# Nanobody substitutions against a betaproteobacterial cytoplasmic protein

The target was a cytoplasmic protein from Betaproteobacteria, possibly just one domain of it.

Target sequence: MNKYRLQIWQYDRLWGSFESEGPQAKFAIQDMHHRLPAEQGFQFKLFIARDEKRIIESGPAGIRLLAAEVLYEEMAWPLLIHQPA

Starting nanobody, numbered sequentially along the chain: QVQLVESGGGLVQAEGSLRLSCLVSGDIKSVYSLGWYRQAPGKQREFVARISVFGDTDYADSVRGRFTISKDNSKKTLYLQMGSLQPEDTAVYYCRLDAFRVYWGQGTQVTVSS

This is the structural model for those sequences.
Amino acid sequence: MNKYRLQIWQYDRLWGSFESEGPQAKFAIQDMHHRLPAEQGFQFKLFIARDEKRIIESGPAGIRLLAAEVLYEEMAWPLLIHQPA
Amino acid sequence: QVQLVESGGGLVQAEGSLRLSCLVSGDIKSVYSLGWYRQAPGKQREFVARISVFGDTDYADSVRGRFTISKDNSKKTLYLQMGSLQPEDTAVYYCRLDAFRVYWGQGTQVTVSS
């Protein structure tokens, strides 16, 4: 199940981001986009989680997870990307 | 640099059909939707149809069942298939891309004669 990040800007200034996953994630992102109209200067970058970077420590008691970081990629819209031949 | 170029407009008799095309060029990321809007003389520009990055389509009530939005990813082209055209559909039709910025095409004239 995909995780999405919608990064929200207004007039080229970053306000923050909205992250969503699960069955309603697409609806939530679409609803957020509708409520913040471009005519009022709102702008968005859309990212999808592709991977997770994990930092581990090996020791006498085994492996311990120190940190995990979700790796987001800015979505290239599949509609507009050349399809593999 | 992103560019939208519409084509396929023209003069058609009532009950006729046209297919509009919108060629999208440039490096494009974070595209949320592509859509069609139209503006008749003396009226505000109005929504016609859109297709989202997630594949969902939406139509204005006035065109639902008569118009179909579609895309061809390999050609980077958005289409609007317009059927059962009526004089009320006469307008300049614009392609719109919603990404980090909003982009508009120059428009293509559709004229439906009675």

All structures here, and the direction of every change in binding, came from computation and were not checked by experiment.

## CDR1 residues 33 and 34

Step 1 combined Ser33→Asp and Leu34→Asp in CDR1, and the result was a predicted loss. Binder Leu34 had rested against target Trp77 and Leu79, whereas Asp34 made only a hydrogen bond to Trp77. Binder Ser33 had no consistent partner, and Asp33 merely grazed target His33 and His34. Putting a charge against a hydrophobic patch was a plausible cost, though the two substitutions were not tested separately. The starting design remained the running best.

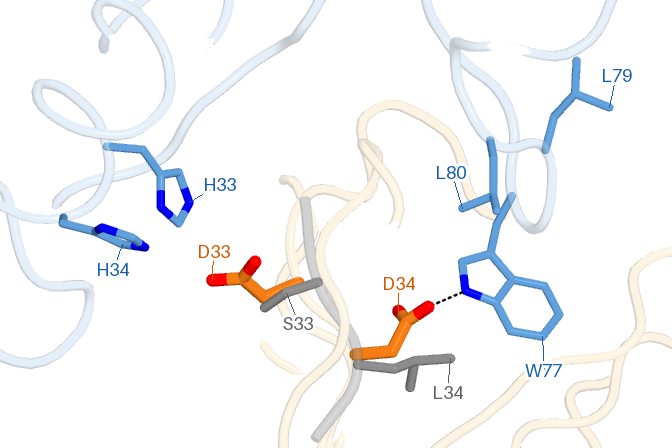
Ser33→Asp and Leu34→Asp near target His33, His34, Trp77 and Leu79, with old side chains in gray, new ones in orange and target residues in blue. Only one of the repeated predictions is pictured each time, with dashes for its possible hydrogen bonds; the text goes by what most predictions agree on, which may be fewer bonds.

## CDR3 and the target's strands

Step 2, Phe100→Ser in CDR3, left the nanobody far less likely to bind, by the model. The phenyl ring had lain against Trp9, Gln43, Phe44 and Lys45 on the target's strands. With serine, the complex could not be placed reliably. A small polar side chain presumably could not cover that surface, and Phe100 stayed.

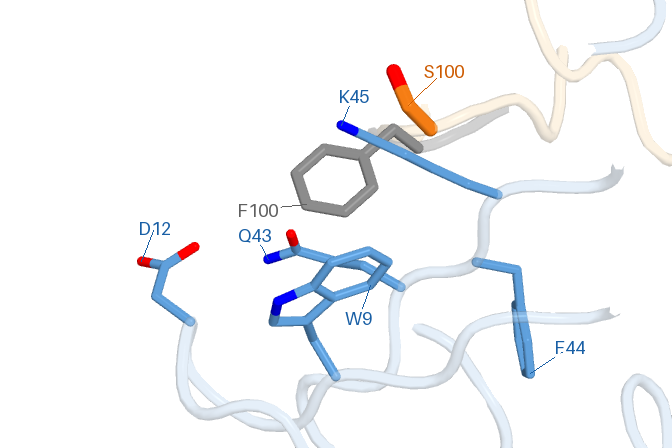
Phe100→Ser with target Trp9, Asp12, Gln43, Phe44 and Lys45.

Leu97→Pro, also in CDR3, came out far behind in the prediction at step 3 and was dropped. Leu97 had no lasting contact with the target and the variant gave no trustworthy complex, so contacts did not explain the result. Proline restricts the backbone and lacks an amide hydrogen, which may have distorted the loop carrying Phe100.

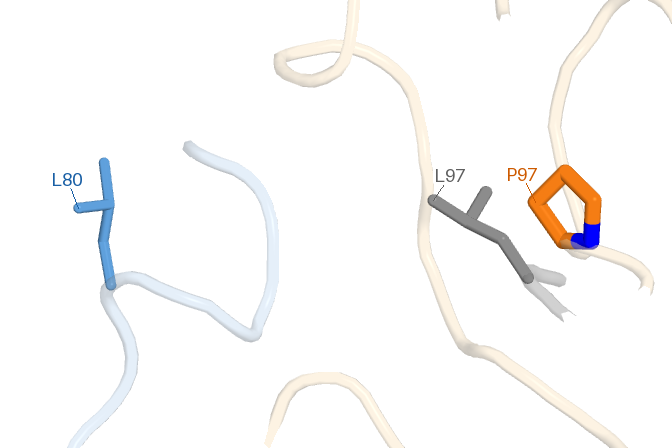
Leu97→Pro with target Leu80.

Step 4 paired Phe100→Ala with Val102→Ile and gave a large predicted loss. Again, no dependable binding geometry emerged. Binder Val102 had only brushed target Ala38, so removal of the ring was the likelier cause, given step 2, although the isoleucine was never tried alone. Neither substitution was kept.

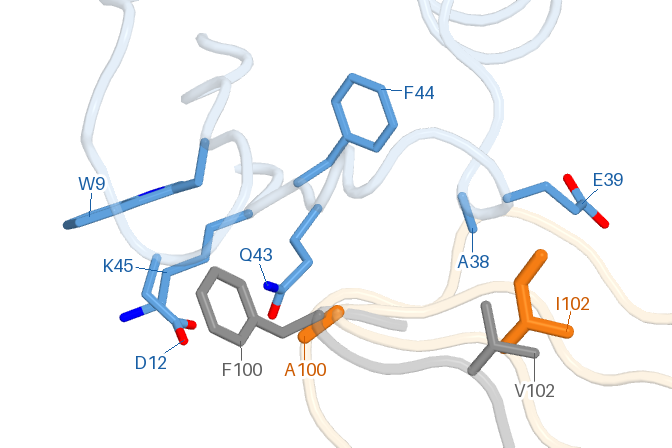
Phe100→Ala and Val102→Ile with target Trp9, Ala38, Gln43, Phe44 and Lys45.

## CDR1 beside target Trp77

In step 5, Ile28→Thr in CDR1 produced a design expected to be a stronger binder. Ile28 had only skimmed target Ala76 and Trp77. Thr28 settled against Trp77, and their backbones formed a hydrogen bond. Binder Asn73, in the framework, also gained a hydrogen bond to Trp77, and binder Ser52 met target Gln30, while Phe100 lost touch with target Phe44. Closer seating against the Trp77 loop may have accounted for the gain. This became the running best.

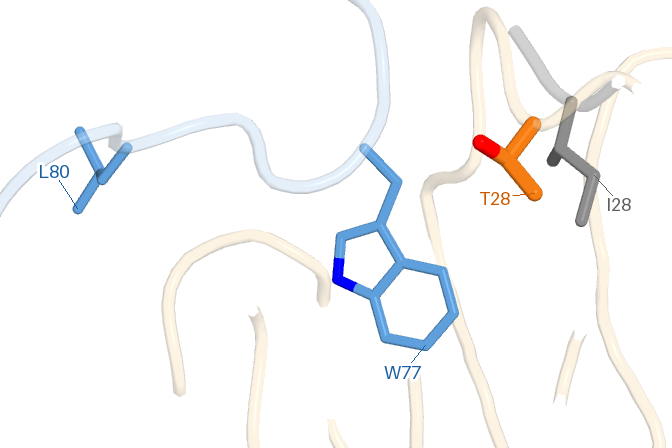
Ile28→Thr with target Trp77 and Leu80.

## CDR2 and the target's helix

Step 6 added Ser52→Gln and Val53→Ile in CDR2, and the pair came out ahead in the prediction. Binder Ser52 had touched and hydrogen-bonded to target Gln30. The longer Gln52 bonded to that residue's backbone and also reached target His34, adding a hydrogen bond there. Ile53 leaned on target Leu46, which valine had scarcely reached, and the backbone of binder Phe54 gained a hydrogen bond to Gln30. Extra reach may have helped at either position, but neither was isolated. Both joined the running best.

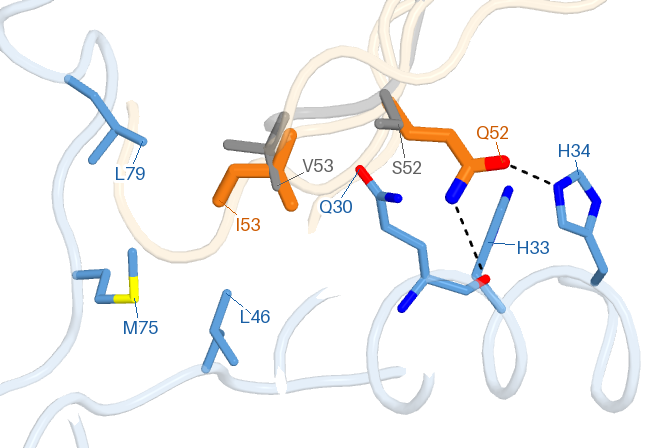
Ser52→Gln and Val53→Ile with target Gln30, His33, His34 and Leu46.

## Positions 33 and 100

Step 7 brought in Ser33→Tyr in CDR1 and Phe100→His in CDR3, and the design was expected to be a much weaker binder. Binder Tyr33 made a new contact with target His33. His100 retained target Trp9 and Lys45 and hydrogen-bonded to the backbone of Phe44, but lost Gln43. The smaller, more polar ring may have suited this surface poorly, although the tyrosine could also have been responsible. Both were discarded.

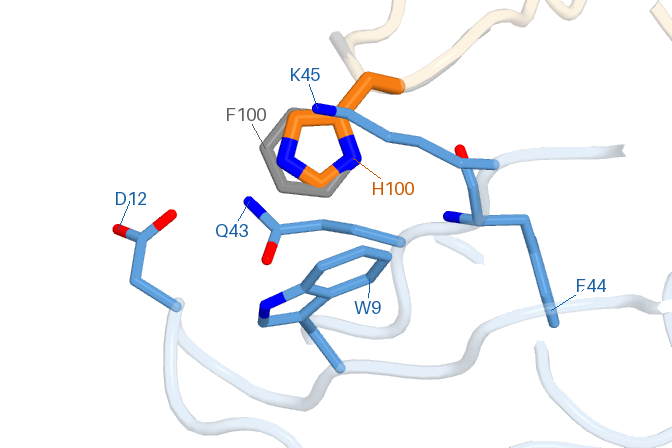
Phe100→His with target Trp9, Gln43, Phe44 and Lys45.

## Along CDR1

Thr28→Ser, in step 8, left the prediction essentially unchanged. Serine gave up the contact and backbone hydrogen bond with target Trp77 and only grazed Ala76 and Leu80. The bond from binder Asn73 to Trp77 went too. That these losses cost so little suggested they were dispensable in this design. The running best kept Thr28.

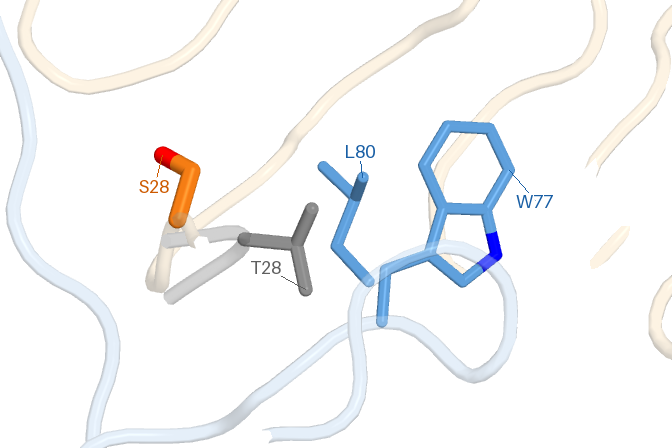
Thr28→Ser with target Trp77 and Leu80.

Step 9, Lys29→Ser, brought neither a predicted gain nor a loss. Both side chains sat against target Glu74, and binder Val31 picked up a contact with target Leu79. The lysine had formed no salt bridge with Glu74, which may be why its charge was not missed. Lys29 stayed.

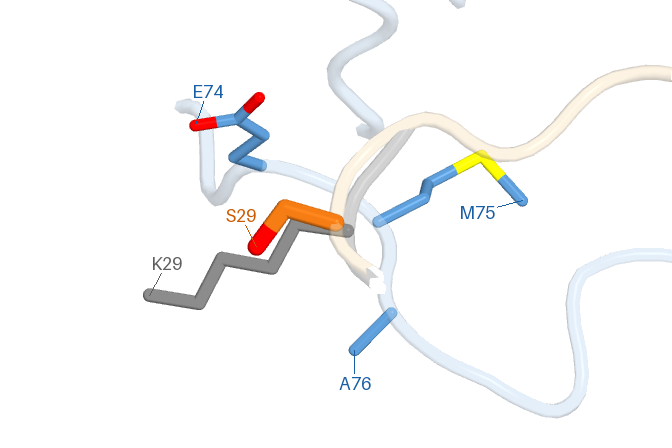
Lys29→Ser with target Glu74, Met75 and Ala76.

With Tyr32→Leu at step 10, the nanobody was more likely to bind, by the model. In the running best, Tyr32 had contacted His33 on the target's helix and Phe44 on a strand. Leucine kept both and added target Leu46, while binder Asp98 came against His33. A branched aliphatic side chain probably fitted this largely hydrophobic spot between helix and strand better than a flat ring with a hydroxyl. Leu32 was carried into the new running best.

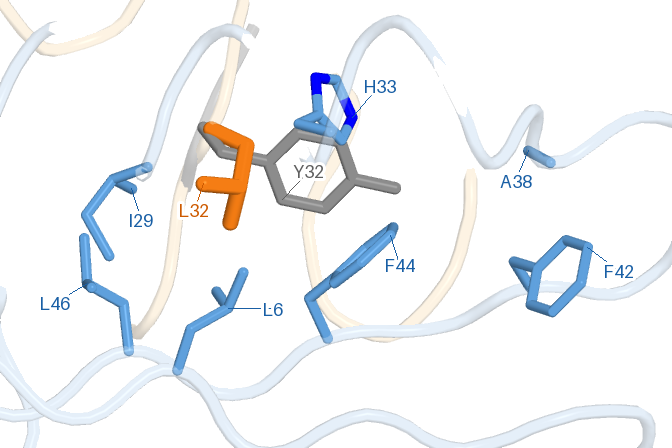
Tyr32→Leu with target Leu6, Ile29, His33, Phe44 and Leu46.

## CDR3 near target Ala38 and Asp12

Step 11 tried Val102→Leu, which came out level in the prediction. The longer leucine made fuller contact with target Ala38 than valine had. Alanine offers little surface to bury, so there was probably little to gain, and the substitution was not adopted.

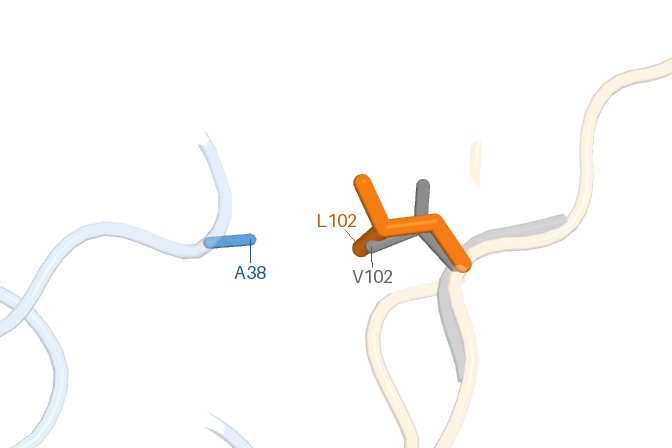
Val102→Leu with target Ala38.

Gly55→Lys in CDR2 and Arg101→Tyr in CDR3 together made no clear predicted difference in step 12. Lys55 lay against target Gln30, which glycine had hardly touched, but binder Asp56 stopped resting on that residue. Tyr101 replaced the arginine's salt bridge to target Asp12 with a hydrogen bond. The effects could have been small or could have cancelled, and the running best stood.

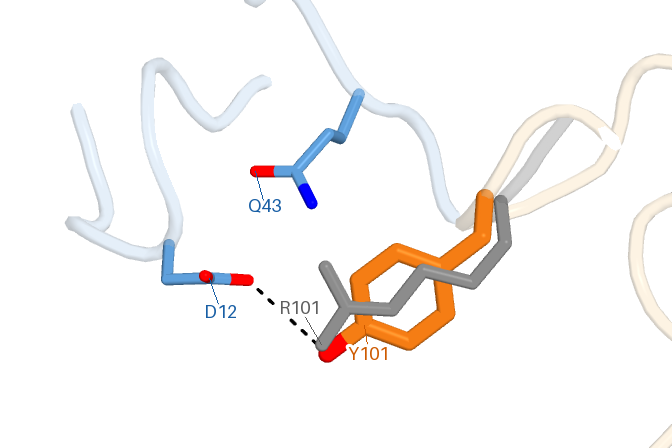
Arg101→Tyr with target Asp12 and Gln43.

Step 13 tested Arg101→Phe alone, and the design was about as likely to bind as the running best, by the model. The salt bridge to target Asp12 disappeared and Phe101 only brushed target Gln43, though the backbone of Phe100 gained a hydrogen bond to Gln43. Together with step 12, this suggested that the charge pair was not essential. Arg101 was retained.

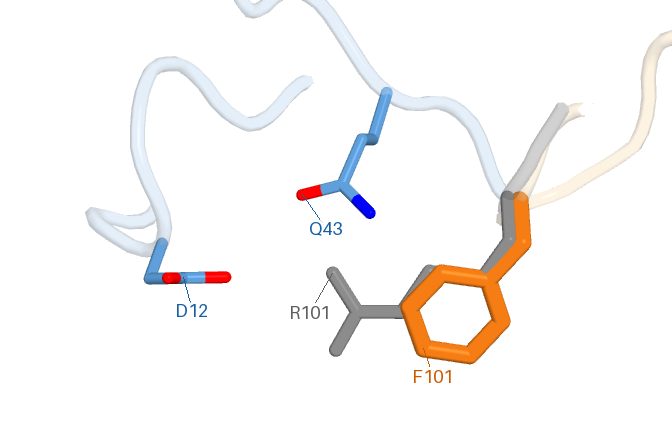
Arg101→Phe with target Asp12 and Gln43.

## Position 28 and the Trp77 loop

Step 14 restored the original residue with Thr28→Ile, and predicted binding stayed about the same. This time isoleucine held both the contact and the backbone hydrogen bond with target Trp77. Threonine's additional bond to the Trp77 backbone was lost, as was the one from binder Asn73. The advantage seen in step 5 therefore seemed to depend on context, perhaps because the substitutions at 32, 52 and 53 now helped seat the loop. Thr28 remained in the running best.

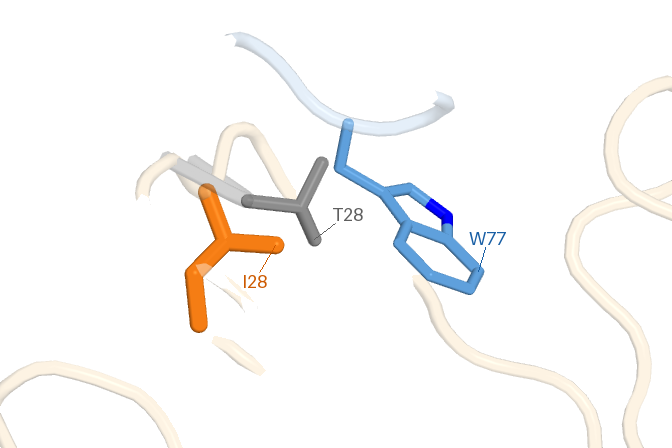
Thr28→Ile with target Trp77.

## Position 100 beside target Trp9

Phe100→Trp finished even with the running best in the prediction at step 15. The larger ring kept target Trp9, Gln43 and Lys45 and reached Phe44, and a backbone hydrogen bond to Gln43 appeared. In CDR2, binder Ile53, Phe54 and Gly55 gained contacts with target Trp77, Met75 and Gln30, respectively. However, binder Asp98 left target His33, and the Arg101 salt bridge to target Asp12 broke. Tryptophan apparently fitted without a net benefit, so it was not kept.

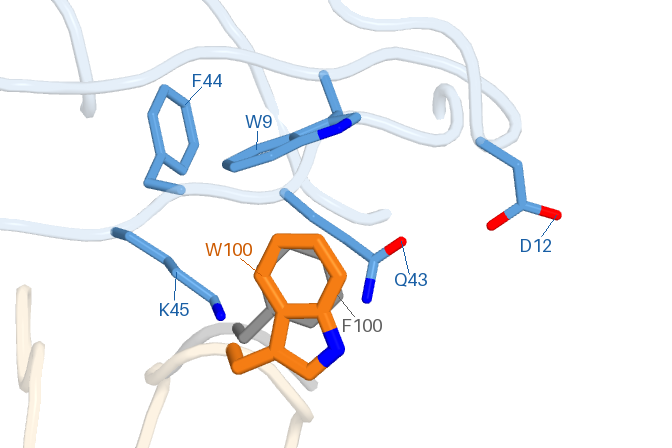
Phe100→Trp with target Trp9, Asp12, Gln43, Phe44 and Lys45.

Step 16, Phe100→Tyr, was also neutral in the prediction. Tyrosine preserved the contacts with target Trp9, Gln43 and Lys45 and added a hydrogen bond to Asp12, while binder Phe54 reached target Met75. The ring probably did the useful work, with the new bond doing little more than replacing bonds to water. Phe100 stayed.

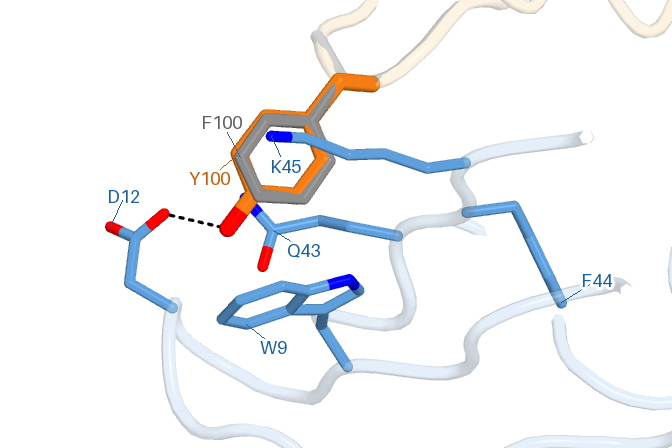
Phe100→Tyr with target Trp9, Asp12, Gln43 and Lys45.

## The whole interface

The best design overall came from step 10 and carried Ile28→Thr, Tyr32→Leu, Ser52→Gln and Val53→Ile. It showed a large predicted gain over the start, with a confidently modelled interface.

Final sequence: QVQLVESGGGLVQAEGSLRLSCLVSGDTKSVLSLGWYRQAPGKQREFVARIQIFGDTDYADSVRGRFTISKDNSKKTLYLQMGSLQPEDTAVYYCRLDAFRVYWGQGTQVTVSS

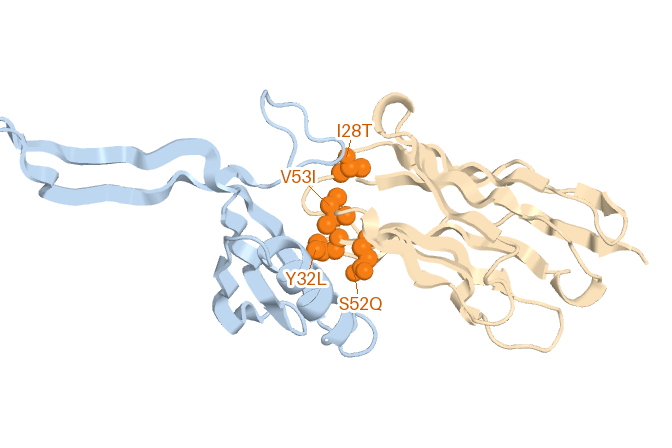
The whole final complex, with the target in pale blue, the binder in pale orange and the side chains that differ from the start as orange spheres.

The predictions most clearly favored a large aromatic residue at binder position 100, against target Trp9, Gln43 and Lys45, where Phe, Tyr and Trp did about equally well. They also favored leucine over tyrosine at 32, between target His33, Phe44 and Leu46. Gln52 and Ile53 were favored as a pair, although only Gln52, against target Gln30, made a steady contact in the final model. Thr28 beside target Trp77 helped early on, but Ser and Ile later matched it.

Binder Ser30, hydrogen-bonded to target Leu46, Glu74 and Met75, and binder Phe54, against target Tyr4, Lys26, Ile29 and Gln30, also carried the modelled interface. So did the salt bridge from binder Arg96 to target Glu39. None of these three binder residues was varied, so their importance was untested.

Positions 29, 101 and 102 tolerated the single substitutions tried, and added contacts alone did not guarantee a predicted gain. The predictions argued against a small side chain at 100 and proline at 97. They also disfavored two combinations: aspartates at 33 and 34, where Leu34 otherwise lay against target Trp77, and Tyr33 with His100.